Substitutions in a nanobody against Thermus Cas2

The target is the CRISPR-associated endoribonuclease Cas2 from Thermus: MAKRLYAVAYDIPDDTRRIKLANLLKSYGERVQLSVFECYLDEKLLEDLRARARRLLDLGQDALRIYPVAGRVEVLGVGPLPSPRELAVV

The starting nanobody, numbered sequentially along its chain, is: QVQLQESGGGLVQAGGSLRLSCAASGSTYSILNTGWYRQAPGKEREFVAGIKIGGKTDYADSVKGRFTISRDNAKNTVYLQMNSLKPEDTAVYYCAVRVDPGYGGGLSDESGYKYWGQGTQVTVSS

The two are predicted to dock like this:
Amino acid sequence: MAKRLYAVAYDIPDDTRRIKLANLLKSYGERVQLSVFECYLDEKLLEDLRARARRLLDLGQDALRIYPVAGRVEVLGVGPLPSPRELAVV
Amino acid sequence: QVQLQESGGGLVQAGGSLRLSCAASGSTYSILNTGWYRQAPGKEREFVAGIKIGGKTDYADSVKGRFTISRDNAKNTVYLQMNSLKPEDTAVYYCAVRVDPGYGGGLSDESGYKYWGQGTQVTVSS
Repeated sequence: MAKRLYAVAYDIPDDTRRIKLANLLKSYGERVQLSVFECYLDEKLLEDLRARARRLLDLGQDALRIYPVAGRVEVLGVGPLPSPRELAVV
Repeated sequence: QVQLQESGGGLVQAGGSLRLSCAASGSTYSILNTGWYRQAPGKEREFVAGIKIGGKTDYADSVKGRFTISRDNAKNTVYLQMNSLKPEDTAVYYCAVRVDPGYGGGLSDESGYKYWGQGTQVTVSS
């Protein structure tokens, strides 16, 4: 299965759950904004991420969005860039 | 309840190659952040290589360019390919996995690994 770039964004009010989700996402990809990660995943890794995230989230209070990235990532302003290998997905 | 089994150790001449395997069973998750450590007699256990769930790797400086960590997700097995072996690579090699989904430490942080294999001996003769 081919890997594809995903942007993973969250809004989690609880500090403990937010820290744990961010730490989980560090296993899959790189933080590019305060609450946004970019992860290079195939279908198996994407389903694994969903399953682990569901165990951490409070679905009544938390939001998690996973966007497939279809094209290049444009960066304006300051901030870390994804690695060159992660940016090679078009 | 995670069980780890290392294999592939043995005696090899300097300049030779070995491939170690780490098979994991008993985990709720089939894909785990995984590290290889080694311990030579009279020395502290040291990080060798690690692989994240997403596939990113990290290596100790002493093995970069010679060792390659990889994972077969279908077999739930992590490999350490060791090339250009030197006598100073002689050690017991351990694999270890993390099970806490919220642990944020880097792959070289030994304290994050909860389950460890029993180890496999690698001996490199000059």

All structures and binding changes described here are predictions from a computational model, not measurements.

The first design carries L32→Y in CDR1, which is predicted to compromise binding severely. The original leucine only grazes target R52, and with tyrosine the model finds no reliable binding geometry. So light a contact does not explain the loss, though the larger ring may be hard to accommodate.

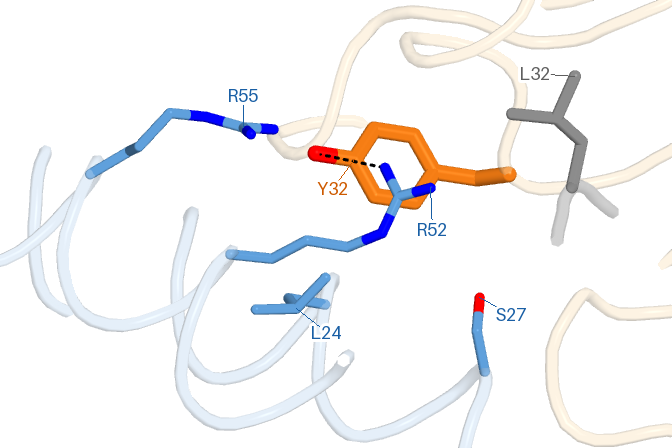
L32→Y beside target L24, S27, R52 and R55, with the old side chain in gray, the new one in orange and target residues in blue. These views use one predicted model apiece and draw its polar contacts as dashes; the text goes by what most predictions agree on, which may be fewer bonds.

For I53→H in CDR2, the prediction is a large loss. The isoleucine rests against S27 and Y28 at the end of a target helix, and its backbone hydrogen bonds to that of S27. The histidine variant has no dependable placement, which suggests that a polar ring is a poor substitute for a branched hydrocarbon here.

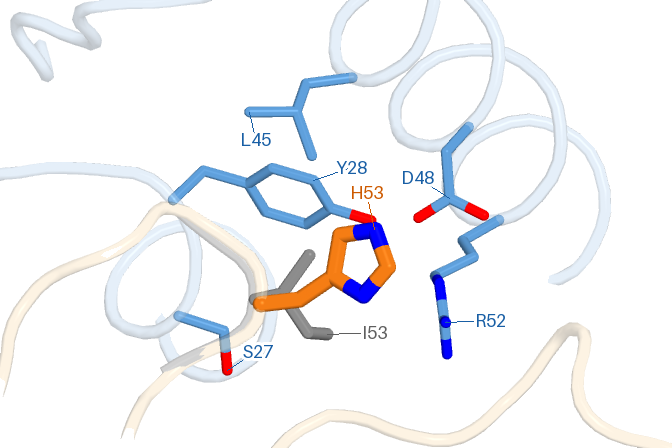
I53→H laid onto the earlier design's pose, with target S27, Y28, L45, D48 and R52.

The binder bearing I53→P is expected to engage the target far less tightly than the baseline, which is still the starting sequence. Again no convincing complex emerges. Proline is nonpolar, but it restricts the backbone and lacks an amide hydrogen, so it may disturb both the packing and the backbone pairing with target S27.

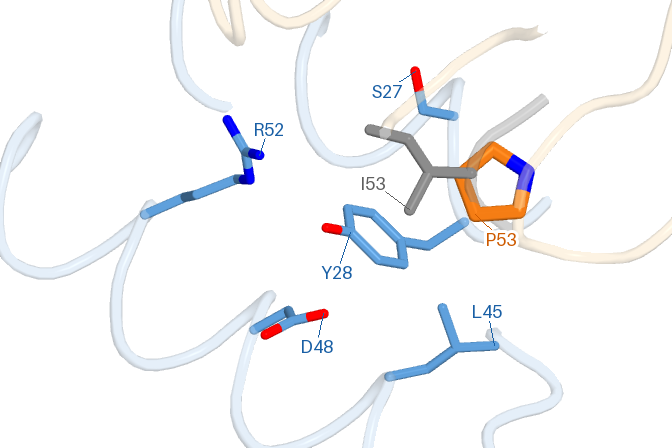
I53→P with target S27, Y28, L45, D48 and R52.

In the model, Y103→L in CDR3 appears to be neutral. Either side chain merely brushes target N23, so the aromatic ring seems to contribute little. Binder P101 picks up contact with target L24 without an evident benefit, and the substitution is not kept.

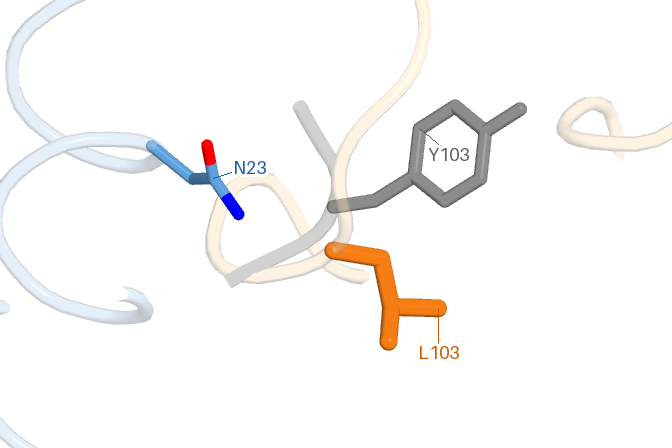
Y103→L beside target N23.

Combining Y29→F in CDR1 with I53→P gives a large predicted loss. Binder Y29 lies against target R52 and hydrogen bonds to R55, and phenylalanine lacks its hydroxyl. The variant cannot be placed reliably, but the same is true with the proline alone, so the result says little about position 29.

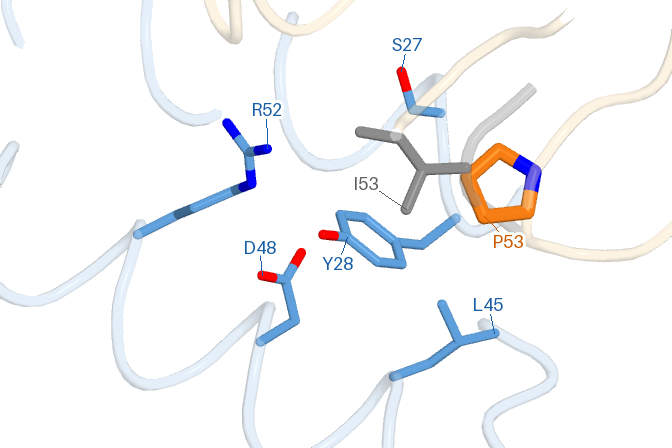
I53→P, from the design that also carries Y29→F, with target S27, Y28, L45, D48 and R52.

With Y29→K and G54→A in CDR2, the binder is predicted to engage the target more tightly than the baseline. The lysine gives up the tyrosine's contacts and hydrogen bonds to target R52 through its backbone. The alanine keeps the glycine's backbone hydrogen bonds to target K3 and S27 and adds a methyl group against Y28.

The pose also shifts. Binder I31 loses its contacts with target K44, L45 and R52, while L32 settles against R52 and R98 forms hydrogen bonds to S27 and the backbone of N23. The added nonpolar packing is a plausible source of the gain, but neither substitution can be credited alone. Both enter the baseline.

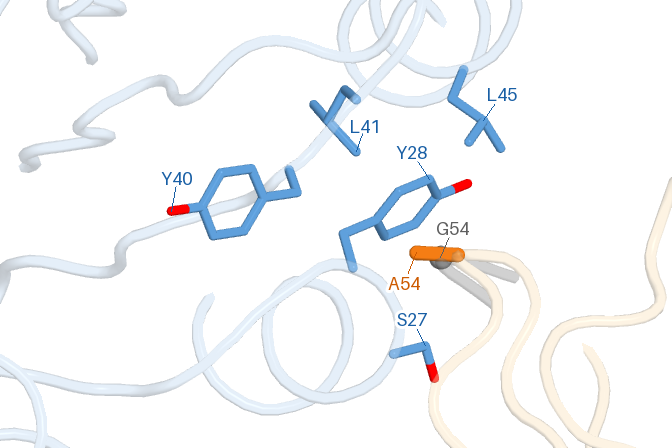
G54→A with target S27, Y28, Y40, L41 and L45.

The substitution N33→D in CDR1 appears to boost modelled binding. Both asparagine and aspartate hydrogen bond to target S27, so the contacts do not account for the difference. A carboxylate is generally a stronger acceptor than an amide, and its charge may suit a surface rich in lysine and arginine. D33 is carried forward.

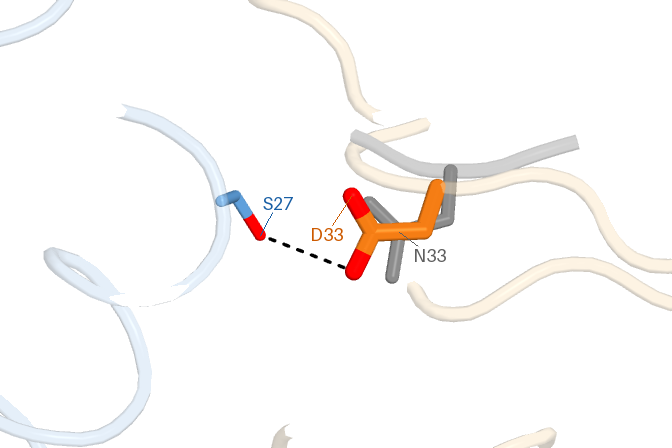
N33→D beside target S27.

For K52→A in CDR2, the computed result is a gain. In the baseline this lysine lies against target K26 and S27, hydrogen bonds to the backbones of K26 and G29, and forms a salt bridge with E30. Alanine retains only the contact with S27, and binder R98 also loses its hydrogen bonds to the target.

However, binder K56 now takes over the bonds to the K26 and G29 backbones. One reading is that the lysines at 52 and 56 compete for the same polar site, and that one serves it with less crowding and charge repulsion. A residue with many contacts can thus be replaceable when a neighbor can do its work. A52 joins the baseline.

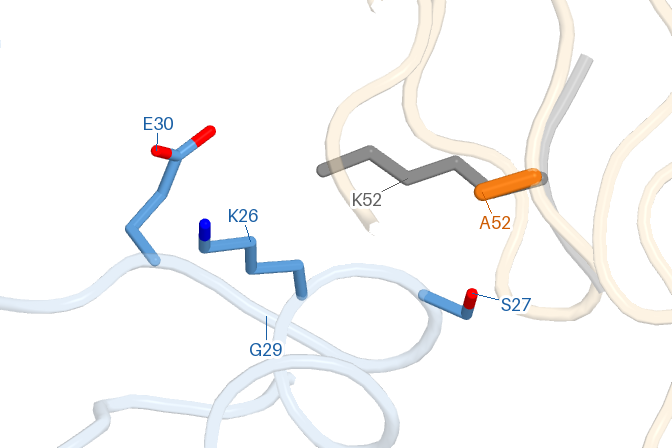
K52→A with target K26, S27, G29 and E30.

The binder bearing A54→Y is predicted to hold the target far less tightly than the baseline. The tyrosine spreads across target S27, Y28 and G29 and hydrogen bonds to E30 and the G29 backbone, while binder I53 gains contact with L45. Yet the backbone bond from position 54 to target K3 disappears, as do the bonds from binder K56 to K26 and G29. The ring seems to intrude on the site that K56 uses, displacing more valuable interactions than it supplies.

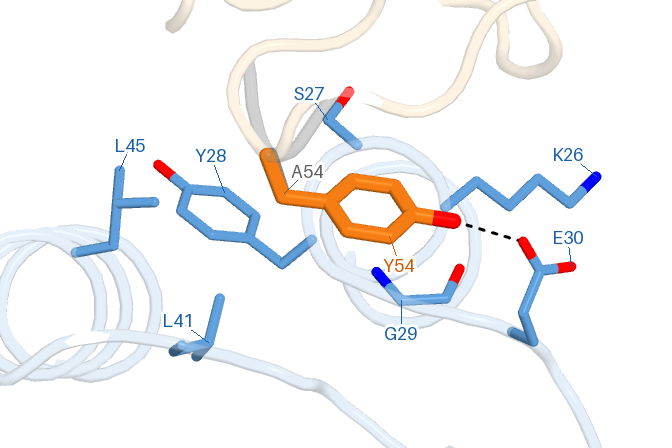
A54→Y with target K26, S27, Y28, G29, E30, L41 and L45.

Together, L32→Y and G104→P in CDR3 appear to compromise predicted binding severely. By now binder L32 nestles among target L24, Y28 and R52, and tyrosine exchanges the Y28 contact for one with S27. Binder D100 loses its packing and salt bridge with R52, and K56 loses its bond to G29. Position 104 only skims target N23 before and after. The earlier loss with L32→Y alone makes the tyrosine the likelier cause, though the proline may contribute.

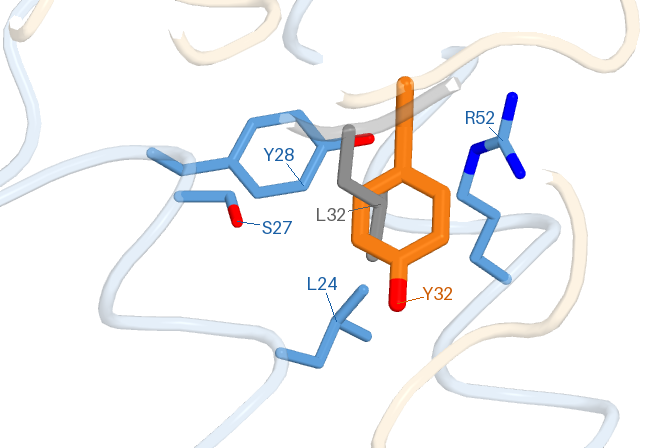
L32→Y, from the design that also carries G104→P, with target L24, S27, Y28 and R52.

The prediction for A54→T with D100→N in CDR3 is a large loss. Binder D100 lies against target R52 and forms salt bridges with R52 and R55, whereas the neutral asparagine hydrogen bonds to D48 in a different overall pose. The threonine touches target Y28 and L45 and bonds to the S27 backbone, but the link to K3 is gone. Either substitution could be responsible for the rearrangement.

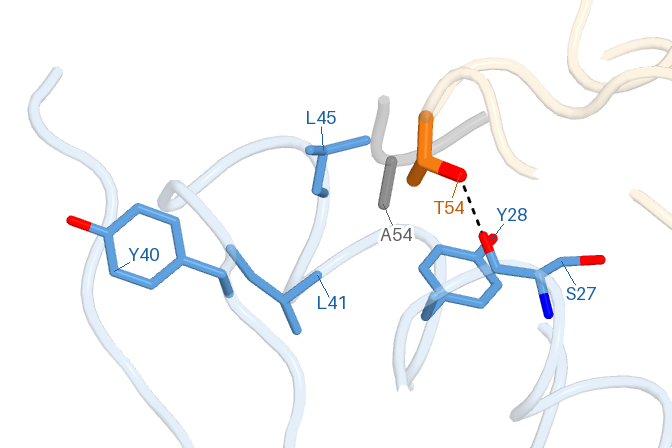
A54→T, from the design that also carries D100→N, with target S27, Y28, Y40, L41 and L45.

With A54→T alone, the binder is expected to engage the target less tightly than the baseline. Threonine keeps the bond to target K3 and the contact with Y28, and it reaches L45, but it loses the backbone pairing with S27. As with tyrosine, a side chain larger than alanine seems to disturb the backbone fit. This loss is smaller than in the preceding design, which suggests that removing the charge of D100 adds a cost of its own.

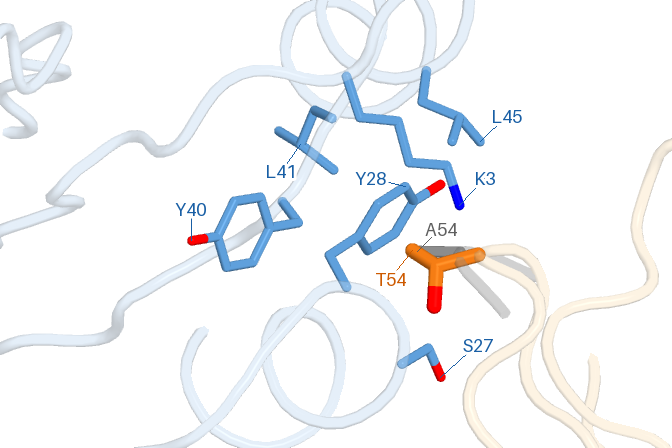
A54→T with target K3, S27, Y28, Y40, L41 and L45.

In the model, G105→S with K114→Q, both in CDR3, appears to weaken binding. The glycine lies at the margin of target N23 and K26, and the serine makes a backbone hydrogen bond to K26. Binder Y103 gains contact with target K20, while position 114 has no persistent contact in either form. These changes do not explain the loss, and neither substitution can be singled out.

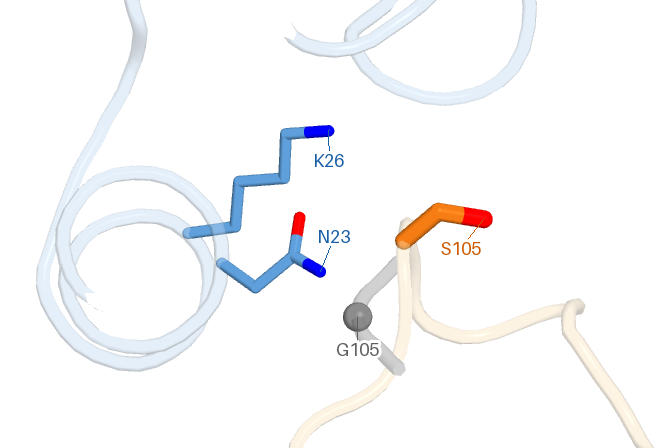
G105→S, from the design that also carries K114→Q, with target N23 and K26.

For L32→D, the predicted outcome is a large loss. Aspartate forms a salt bridge with target R52 but gives up the leucine's packing against L24, Y28 and R52. Binder K56 also loses its bonds to the K26 and G29 backbones. The site appears to need a nonpolar group of about leucine's size, and a new ion pair does not make up for its absence.

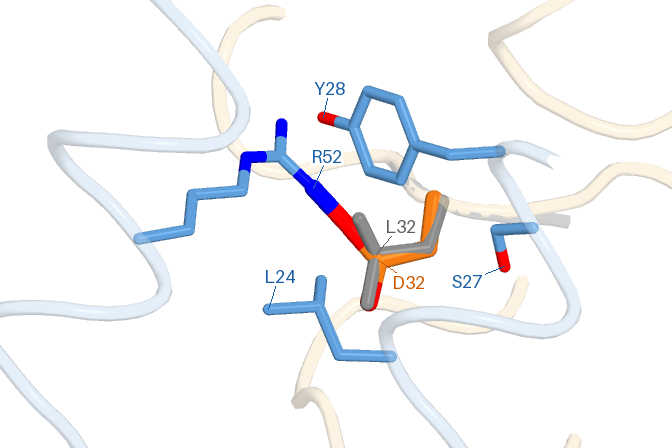
L32→D with target L24, S27, Y28 and R52.

The binder bearing L32→D and G104→L is predicted to engage the target far less tightly than the baseline. No trustworthy pose is found, so new contacts cannot be assigned. The aspartate is already costly by itself, and the effect of replacing the glycine near target N23 remains unresolved.

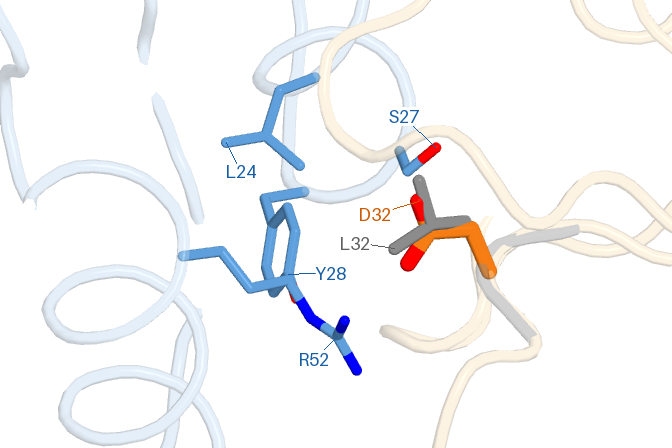
L32→D, from the design that also carries G104→L, laid onto the earlier design's pose with target L24, S27, Y28 and R52.

The pair D100→Y and G104→S appears to reduce computed binding. The tyrosine lies against target L24, R52 and L56 and hydrogen bonds to the R52 backbone, and the serine makes closer contact with N23 than glycine does. The salt bridges to target R52 and R55 are lost, along with the contact between binder L32 and R52. This fits a preference for negative charge at position 100, although the serine's share is unknown.

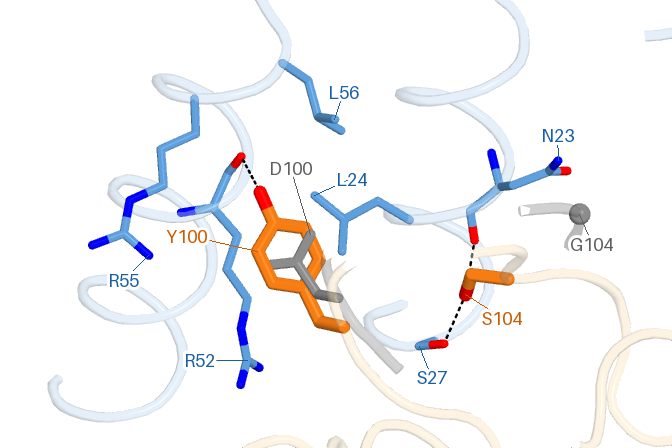
D100→Y and G104→S with target N23, L24, S27, R52, R55 and L56.

For I53→N, the model predicts a large loss. Asparagine abandons the isoleucine's packing against target S27 and Y28 and hydrogen bonds to D48. The pose shifts, and binder R98 regains its bonds to N23 and S27. Taken with histidine and proline, this suggests that the shape and nonpolar surface of isoleucine help seat CDR2.

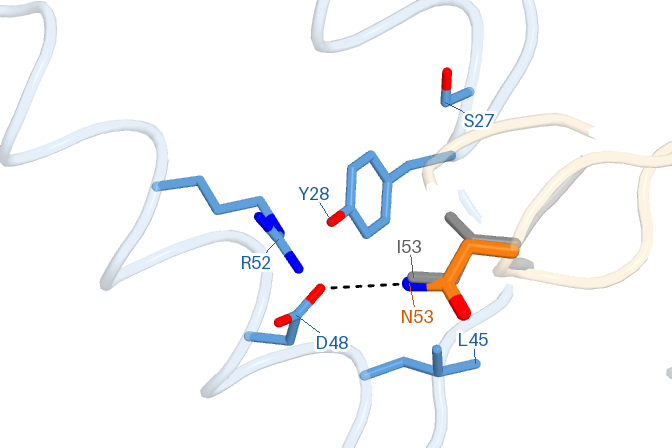
I53→N with target S27, Y28, L45, D48 and R52.

The best design overall carries Y29→K, N33→D, K52→A and G54→A. It is predicted to bind far better than the starting nanobody, with a confidently modelled interface.

Its sequence is: QVQLQESGGGLVQAGGSLRLSCAASGSTKSILDTGWYRQAPGKEREFVAGIAIAGKTDYADSVKGRFTISRDNAKNTVYLQMNSLKPEDTAVYYCAVRVDPGYGGGLSDESGYKYWGQGTQVTVSS

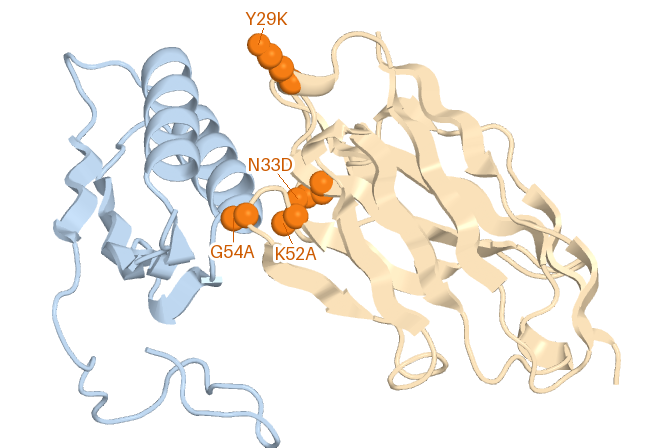
The whole final complex, with the target in pale blue, the binder in pale orange and the side chains that differ from the start as orange spheres.

The predictions favor a binder that fits closely around target S27 and Y28, with leucine at 32 against L24, Y28 and R52 and isoleucine at 53 against S27 and Y28. They favor small residues on either side of that isoleucine. Alanine at 52 appears to leave room for K56, and alanine at 54 touches Y28 while preserving backbone bonds to K3 and S27.

Around this core, the favored polar groups are aspartate at 33 for target S27, lysine at 56 for E30 and the K26 and G29 backbones, and aspartate at 100 for R52 and R55. Binder K29 contacts R52 through its backbone, so its side chain preference is less certain. The predictions argue against tyrosine or aspartate at 32, polar residues or proline at 53, side chains larger than alanine at 54, and probably loss of the charge at 100. Added contacts are not expected to help when they displace this packing or these backbone bonds.